Replacing residues in a nanobody against Hsp20

The target was the molecular chaperone Hsp20 from Halobacteria.

Target sequence: MIRELGRSLGNAVLEQVGRTSSRIQERKPLPVDLLESDEAHLAVFDAPGATSSDIQVRFVDGEIQVRIDRFRDFYEEHEMRLPGRGLSLDGSVALPDGAAADPEAATATLASNGTLRVRVPKRDEATGAAATGTDEQIETESESESEPEPEPAGSDDGAADADSDDSADSDE

Starting nanobody, numbered sequentially: QVQLVESGGGLVQPGGRLRLSCAASGFDNNGYKSQWYRQSPGTERELVAAISGGDSGTDYGDSVKGRFTISRDNAKTTVYLEMNSLKPEDTATYYCSANYNFEDYWGRGTQVTVSS

Predicted complex (target, then binder):
């Protein structure tokens, strides 16, 4: 009887530790790297355990913003003891001051390893207004979403959906 | 403009069952997380159940696991909460929620009362 009560209290403590850990994770920003080329800025976010439908990406006021709303799967014959994974996660990164961004041409790609790549092309005519006051939603695509059907005759057109083809447009 | 409207609440005896519905309108993308929360007077709003927008992932609060089931009919953009083996402690206002375009949307709530 006392041992059974001790086990119940131990399970309750473990569950509370898990819920606390989950809330702590949800308050921390997603880790992000910001990279730059002559043509674009590239933000690389951790997006662990998410599908593309779990992810929202936008560009607001010179900042790339990401929100993830992921789920715990059901595992048959297993009982939750420590619900320690956060489910609602956020991240953001500001572009450098004076960056001329073209968020309408921006892309977001979720790799199968759980990294989210958000590419924001640069704009040739830099104005202070271009990076501020802009609000653009960016569709997230899964990198492994390629169809097994034959690529169209424009396979370079199908590959032209590739995120790096617009480099030539930036040179203009 | 997104709207969420709950229905199906009511008075039920202990051990009974109810089915709540959350009808969504104004969504132009069918890939968002939907949730049921509940709140009793003097308590914090608590997560009851959640369902993925794209994949069929689900999650449940510990107190309702095994008794409640969340589901979705994407053709109607309606989310359901099937509640079985209802207890007096399930008495609360039940809210539907969705996360769409970085915005949290809430319904007005529907009352569930479990009493003899």
């Amino acid at each position: 009887m006392i041992r059974e009560l001790g086990r119940s209290l131990g399970n309750a403590v473990l569950e509370q530790v898990g819920r606390t850990s989950s809330r702590i994770q949800e308050r921390k920003p997603l880790p992000v790297d910001l990279l730059e080329s002559d043509e674009a800025h590239l933000a690389v976010f951790d997006a662990p355990g998410a599908t593309s439908s779990d992810i929202q990406v936008r560009f607001v006021d010179g900042e790339i913003q990401v929100r993830i709303d992921r789920f715990r799967d059901f595992y048959e014959e297993h009982e939750m003891r420590l619900p320690g994974r956060g489910l609602s996660l956020d991240g953001s990164v500001a572009l450098p001051d004076g960056a001329a961004a073209d968020p309408e041409a921006a892309t977001a790609t979720l790799a199968s390893n759980g990294t989210l790549r958000v590419r924001v092309p640069k704009r040739d005519e830099a104005t202070g207004a271009a990076a501020t006051g802009t609000d653009e939603q960016i569709e997230t695509e899964s990198e492994s979403e390629s169809e097994p059907e034959p690529e169209p005759a424009g396979s370079d057109d199908g590959a032209a959906d590739a995120d790096s083809d617009d480099s030539a447009d930036s040179d203009e | 403009q997104v709207q969420l409207v709950e229905s199906g609440g009511g008075l039920v005896q202990p051990g009974g069952r109810l089915r709540l519905s959350c009808a969504a309108s104004g969504f132009d993308n069918n890939g968002y997380k939907s949730q049921w929360y509940r709140q009793s007077p003097g308590t914090e709003r608590e997560l009851v159940a959640a369902i993925s927008g794209g994949d069929s992932g689900t999650d449940y609060g510990d107190s309702v696991k095994g008794r409640f089931t969340i589901s979705r009919d994407n053709a109607k953009t309606t989310v359901y909460l099937e509640m079985n083996s209802l207890k007096p402690e399930d008495t609360a206002t039940y809210y539907c929620s969705a996360n769409y375009n970085f915005e949290d949307y809430w319904g007005r709530g529907t009352q569930v009362t479990v009493s003899s």

All structures and binding changes here were predicted by computer, not measured.

Round 1 made the replacements Ser52Arg/Gly54Asp in the nanobody's CDR2, where Ser52 lay against target Phe71 and Gly54 grazed target Ser53. Predicted affinity rose. Arg52 kept the Phe71 contact and formed a salt bridge with target Asp54, while the nanobody's new Asp54 hydrogen-bonded to Ser53. Either added polar interaction may have helped, and this design became the parent sequence.

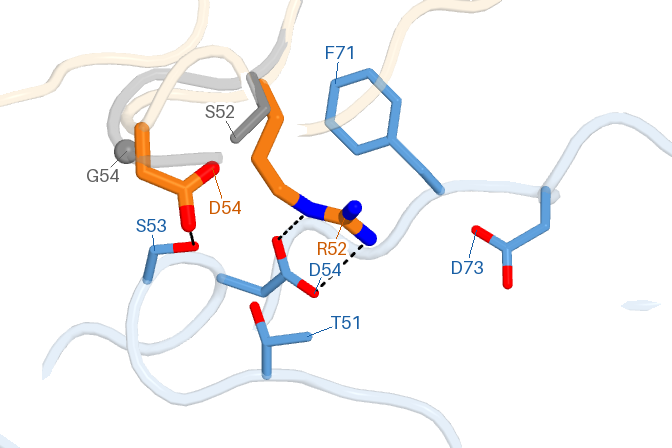
Ser52Arg/Gly54Asp near target Ser53, Asp54 and Phe71, with the old binder laid onto the new pose, old side chains gray, new ones orange and target residues blue. Each close-up shows one of several predicted models, with close polar atoms joined by dashes; the text counts only contacts that most of the models share.

Round 2 tried Tyr100Pro/Asn101Asp in CDR3. Tyr100 only brushed target Gln56, to which Asn101 made a backbone hydrogen bond. The pair was predicted to boost binding and was carried forward. Asp101 kept that bond and added one to target Gln137. The pose shifted, bringing nanobody Tyr32 against Gln56 and letting nanobody Asn99 bond to target Asp69. Proline made little contact but may have stiffened the loop.

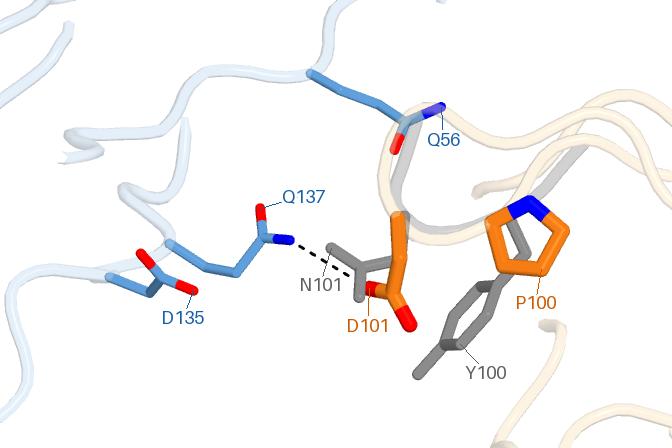
Tyr100Pro/Asn101Asp near target Gln56 and Gln137.

Round 3 tested Gly31Asn/Asn99Thr. Gly31, in CDR1, grazed target Ser53, while Asn99 bonded to target Gln56 and Asp69 and rested on Arg67. Predicted affinity fell. Asn31 added little, and Thr99 retained only the Arg67 contact. Despite new bonds elsewhere, nanobody Tyr32 and Phe102 also lost interactions with Gln56, so a looser hold on that strand may have been the cost.

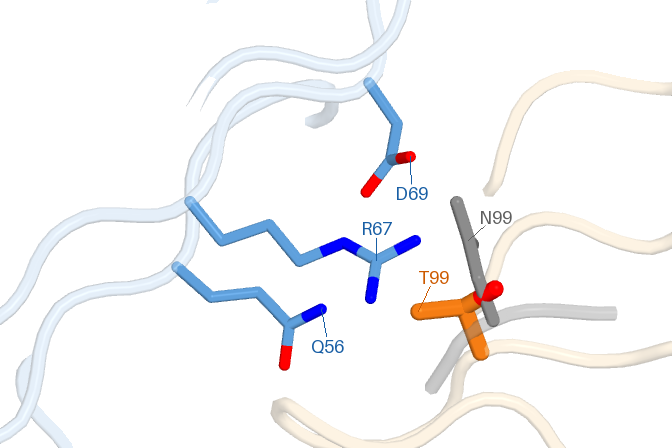
Asn99Thr near target Gln56, Arg67 and Asp69.

Round 4 combined Lys33Arg/Asn99Ser. Lys33, in CDR1, lay against target Asp69 and Phe71, and Asn99 touched Gln56, Arg67 and Asp69. The variant was a poorer predicted binder. Arg33 stayed on Phe71 and bonded to the backbone of target Arg70, while Ser99 bonded to Gln56 and Arg67. Both lost Asp69, which may have mattered, though their effects could not be separated.

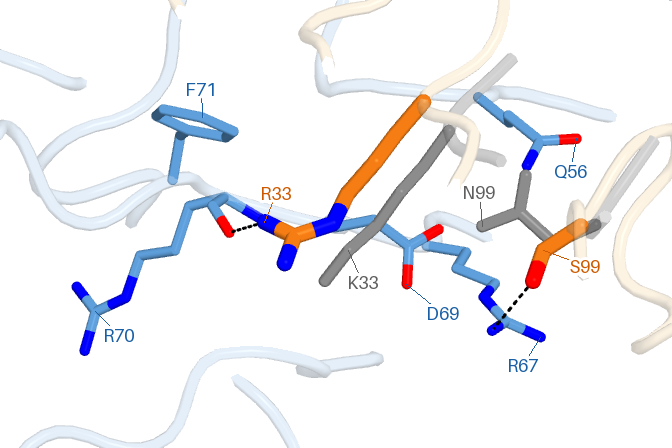
Lys33Arg/Asn99Ser near target Gln56, Arg67, Asp69, Arg70 and Phe71.

In round 5, Ala50Gly/Asp101Leu changed a CDR2 residue resting on target Phe71 and the CDR3 residue bonded to target Gln56 and Gln137. Predicted affinity decreased. Gly50 hardly reached the ring, and Leu101 kept its backbone bond to Gln56 but could only lean on Gln137. Losing either the methyl contact or the polar bond could explain this.

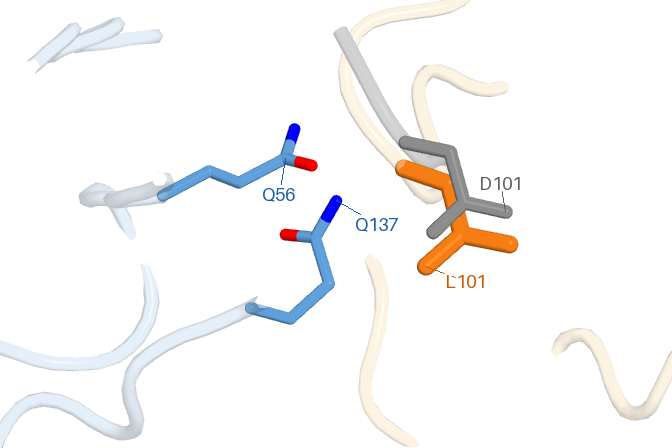
Asp101Leu near target Gln56 and Gln137.

Round 6 introduced Gly57Leu/Pro100Gln. Gly57, in CDR2, and Pro100 made only glancing contact with target Phe71 and Gln56, respectively. Predicted affinity fell sharply. The new side chains touched no more than the old, and the pose moved, separating nanobody Tyr32 from Gln56 and nanobody Asp54 from target Ser53. Removing proline may have changed the loop's shape.

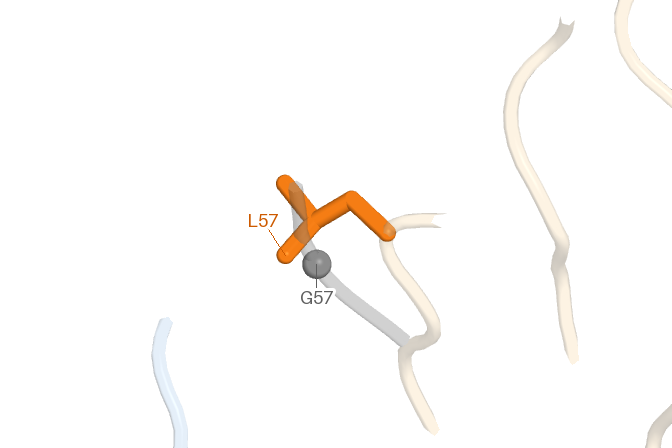
Gly57Leu, with no target residue close enough to draw.

Round 7 applied Tyr32Arg/Gly57Glu to the tyrosine lying on target Gln56 and the glycine skimming Phe71. These replacements were predicted to diminish binding. Arg32 still met Gln56, but Glu57 found no stable partner, and nanobody Asp54 lost its hydrogen bond to target Ser53. The added charges apparently offered nothing in return.

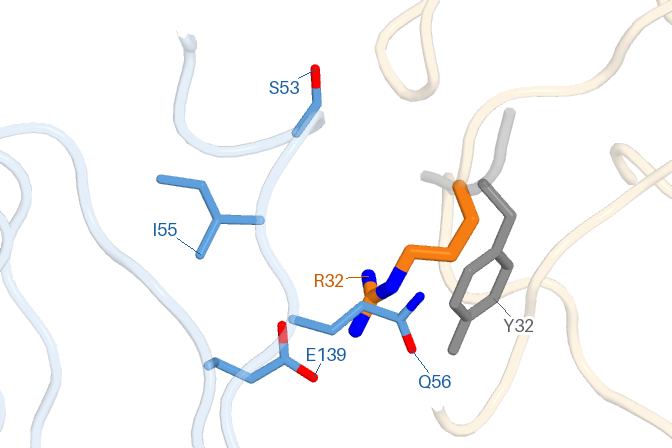
Tyr32Arg near target Ser53, Ile55 and Gln56.

Round 8 brought in Lys33Met/Arg52Ser. Lys33 contacted target Asp69 and Phe71, while Arg52 lay on Phe71 and, in the parent's pose, formed salt bridges with target Asp54 and Asp73. The result was a much poorer predicted binder. Met33 preserved the lysine's contacts, but Ser52 reached only Phe71. Removing two positive charges from beside acidic target residues was the likely cause.

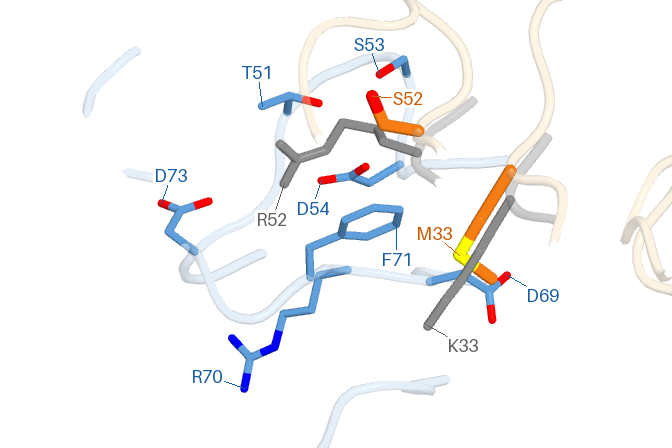
Lys33Met/Arg52Ser near target Asp54, Asp69, Phe71 and Asp73.

Round 9 made Asp54Ser/Phe102Gln. Nanobody Asp54 bonded to target Ser53, and Phe102, in CDR3, spread across target Gln56, Val57, Arg58, Gln65, Val66 and Arg67. Predicted affinity dropped steeply, and the variant could not be placed reliably on the target. With no contacts to inspect, loss of the broad aromatic surface was only the leading suspect.

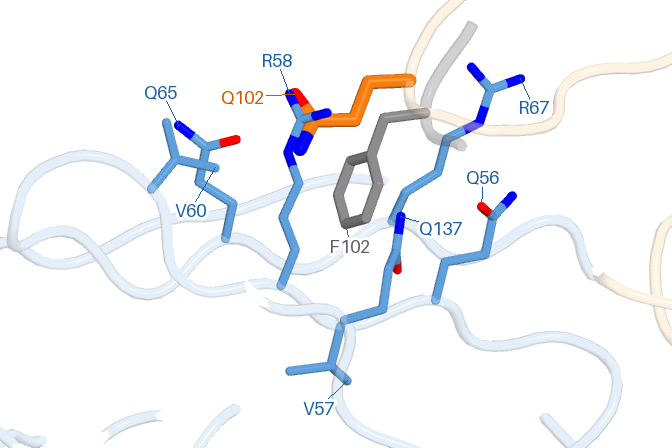
Phe102Gln laid onto the parent's pose, near target Gln56, Val57, Arg58, Gln65 and Arg67.

Round 10 paired Lys33Leu/Pro100Tyr, replacing the lysine against target Asp69 and Phe71 and the proline grazing Gln56. Predicted affinity decreased greatly. Leu33 touched target Phe71 and Ser164 but not Asp69, and Tyr100 gained nothing. Nanobody Asn99 lost its Asp69 bond and Tyr32 left Gln56, undoing gains from round 2 and suggesting that proline supported that arrangement.

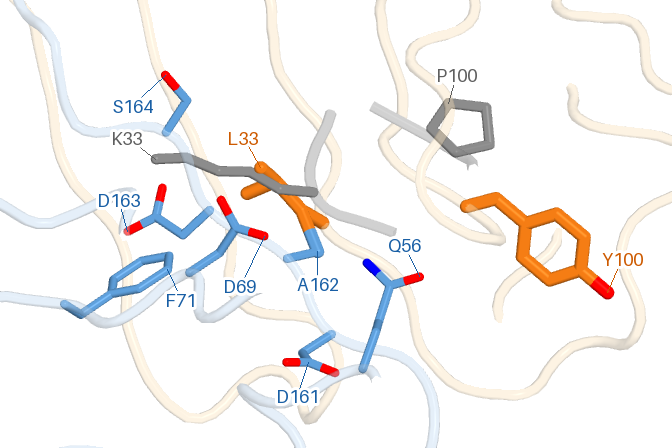
Lys33Leu/Pro100Tyr near target Gln56, Asp69, Phe71 and Ser164.

Round 11 tested Gly57Glu/Pro100Met, at the positions lightly touching target Phe71 and Gln56. This was predicted to diminish binding. Glu57 reached Phe71 but put its negative charge near target Asp73. Met100 remained marginal, and nanobody Asn99 again lost its Asp69 bond. Charge repulsion, a looser loop or both could have been responsible.

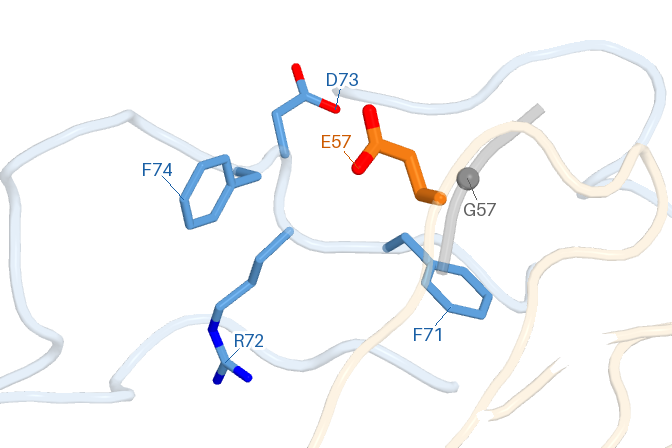
Gly57Glu near target Phe71, Arg72, Asp73 and Phe74.

Round 12 tried Gly57Tyr/Asn99Ser. Gly57 scarcely met target Phe71, while Asn99 engaged Gln56, Arg67 and Asp69. Predicted affinity increased, making this the parent sequence. Tyr57 lay along target Phe71, Arg72 and Asp73 and hydrogen-bonded to the backbone of Arg72 and Phe74. Ser99 bonded to Gln56 and Arg67, as it had in the unsuccessful round 4. Tyrosine was therefore the likelier contributor, offering a ring and a hydroxyl that leucine and glutamate lacked.

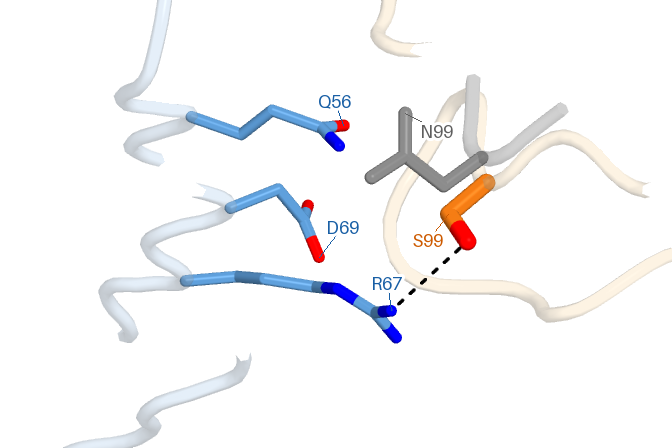
Asn99Ser near target Gln56, Arg67 and Asp69.

Round 13 introduced Lys33Arg/Arg52Ser. Lys33 now bonded to the backbone of target Arg70 besides touching Asp69 and Phe71, and Arg52 contacted target Ser53 and Phe71 and paired with target Asp54. Predicted affinity fell markedly. Arg33 reproduced the lysine's contacts, but Ser52 kept only Phe71, and nanobody Tyr57 lost both bonds to the target backbone. This pointed toward the loss of Arg52 as the main problem.

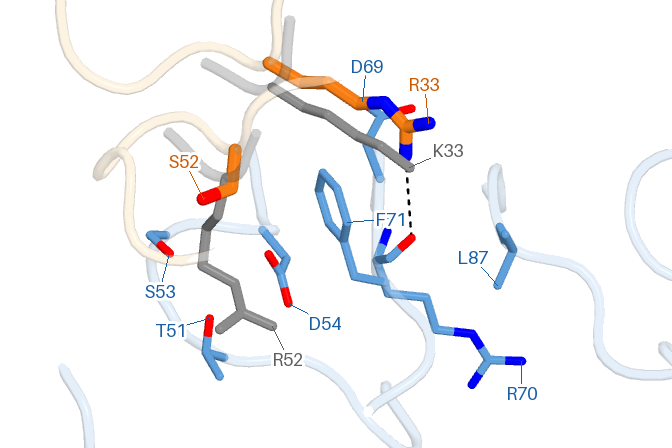
Lys33Arg/Arg52Ser near target Ser53, Asp54, Asp69, Arg70 and Phe71.

Round 14 made Asp28Thr/Gly31Asn in CDR1, where Asp28 had no consistent partner and Gly31 brushed target Ser53. The variant was a poorer predicted binder. Thr28 just reached target Gln137, and Asn31 still only brushed Ser53. Nanobody Tyr32 lost Gln56, as with Gly31Asn in round 3, while Ser99 gained a bond to target Asp69. These small changes did not clearly explain the result.

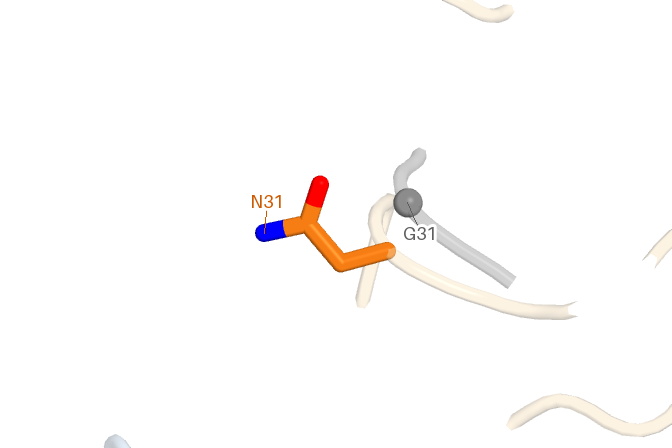
Gly31Asn, with no target residue within drawing distance.

Round 15 combined Lys33Leu/Arg52Ser, replacing the residues that together touched target Ser53, Asp54, Asp69, Arg70 and Phe71. Predicted affinity decreased sharply, and no trustworthy pose emerged. As in round 8, both positive charges were gone, plausibly leaving the target's aspartates without partners.

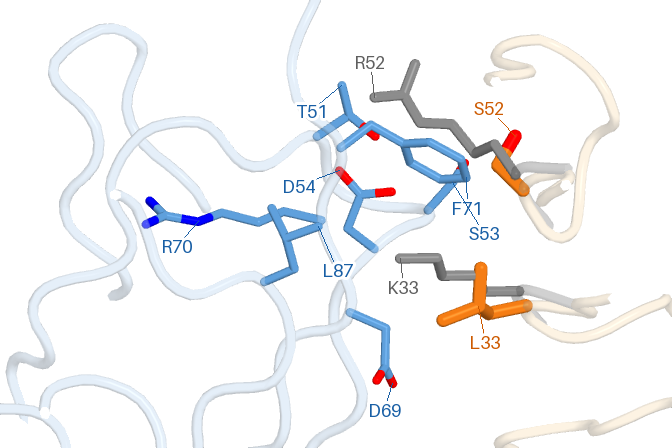
Lys33Leu/Arg52Ser laid onto the parent's pose, near target Asp54, Asp69, Arg70 and Phe71.

The best design came from round 12 and carried Ser52Arg/Gly54Asp/Gly57Tyr/Asn99Ser/Tyr100Pro/Asn101Asp. It was a far better predicted binder than the starting nanobody, although confidence in its modelled interface was only moderate.

Final sequence: QVQLVESGGGLVQPGGRLRLSCAASGFDNNGYKSQWYRQSPGTERELVAAIRGDDSYTDYGDSVKGRFTISRDNAKTTVYLEMNSLKPEDTATYYCSASPDFEDYWGRGTQVTVSS

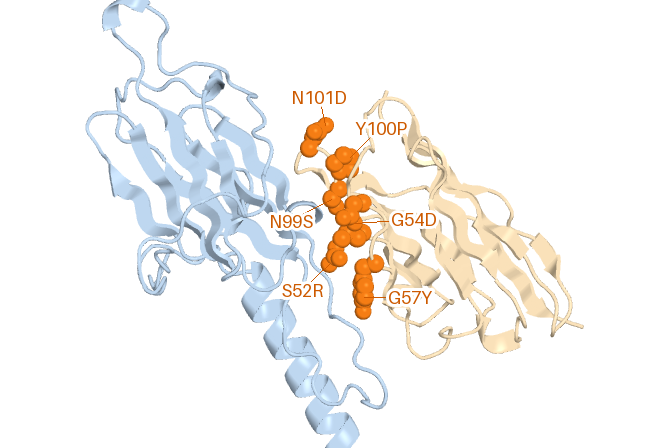
The final complex, with the target pale blue, the binder pale orange and side chains that differ from the start as orange spheres.

Because replacements came in pairs, individual preferences remained inferences. Around the target's Phe71 loop, the predictions favored nanobody Ala50 against the ring, a tyrosine at 57 able to bond to the loop's backbone, and long, positive side chains, Lys33 and Arg52, near target Asp69 and Asp54. An aspartate at nanobody position 54 suited target Ser53.

On the strands bearing target Gln56 and Arg67, they favored the nanobody's aromatic Phe102 and Tyr32, a small polar serine or asparagine at 99, proline at 100 and aspartate at 101 reaching target Gln137, with nanobody Asp104 paired to Arg67. They weighed against shortening Arg52, replacing Lys33, Pro100 or Phe102, putting asparagine at 31, and placing leucine or a negative charge at 57.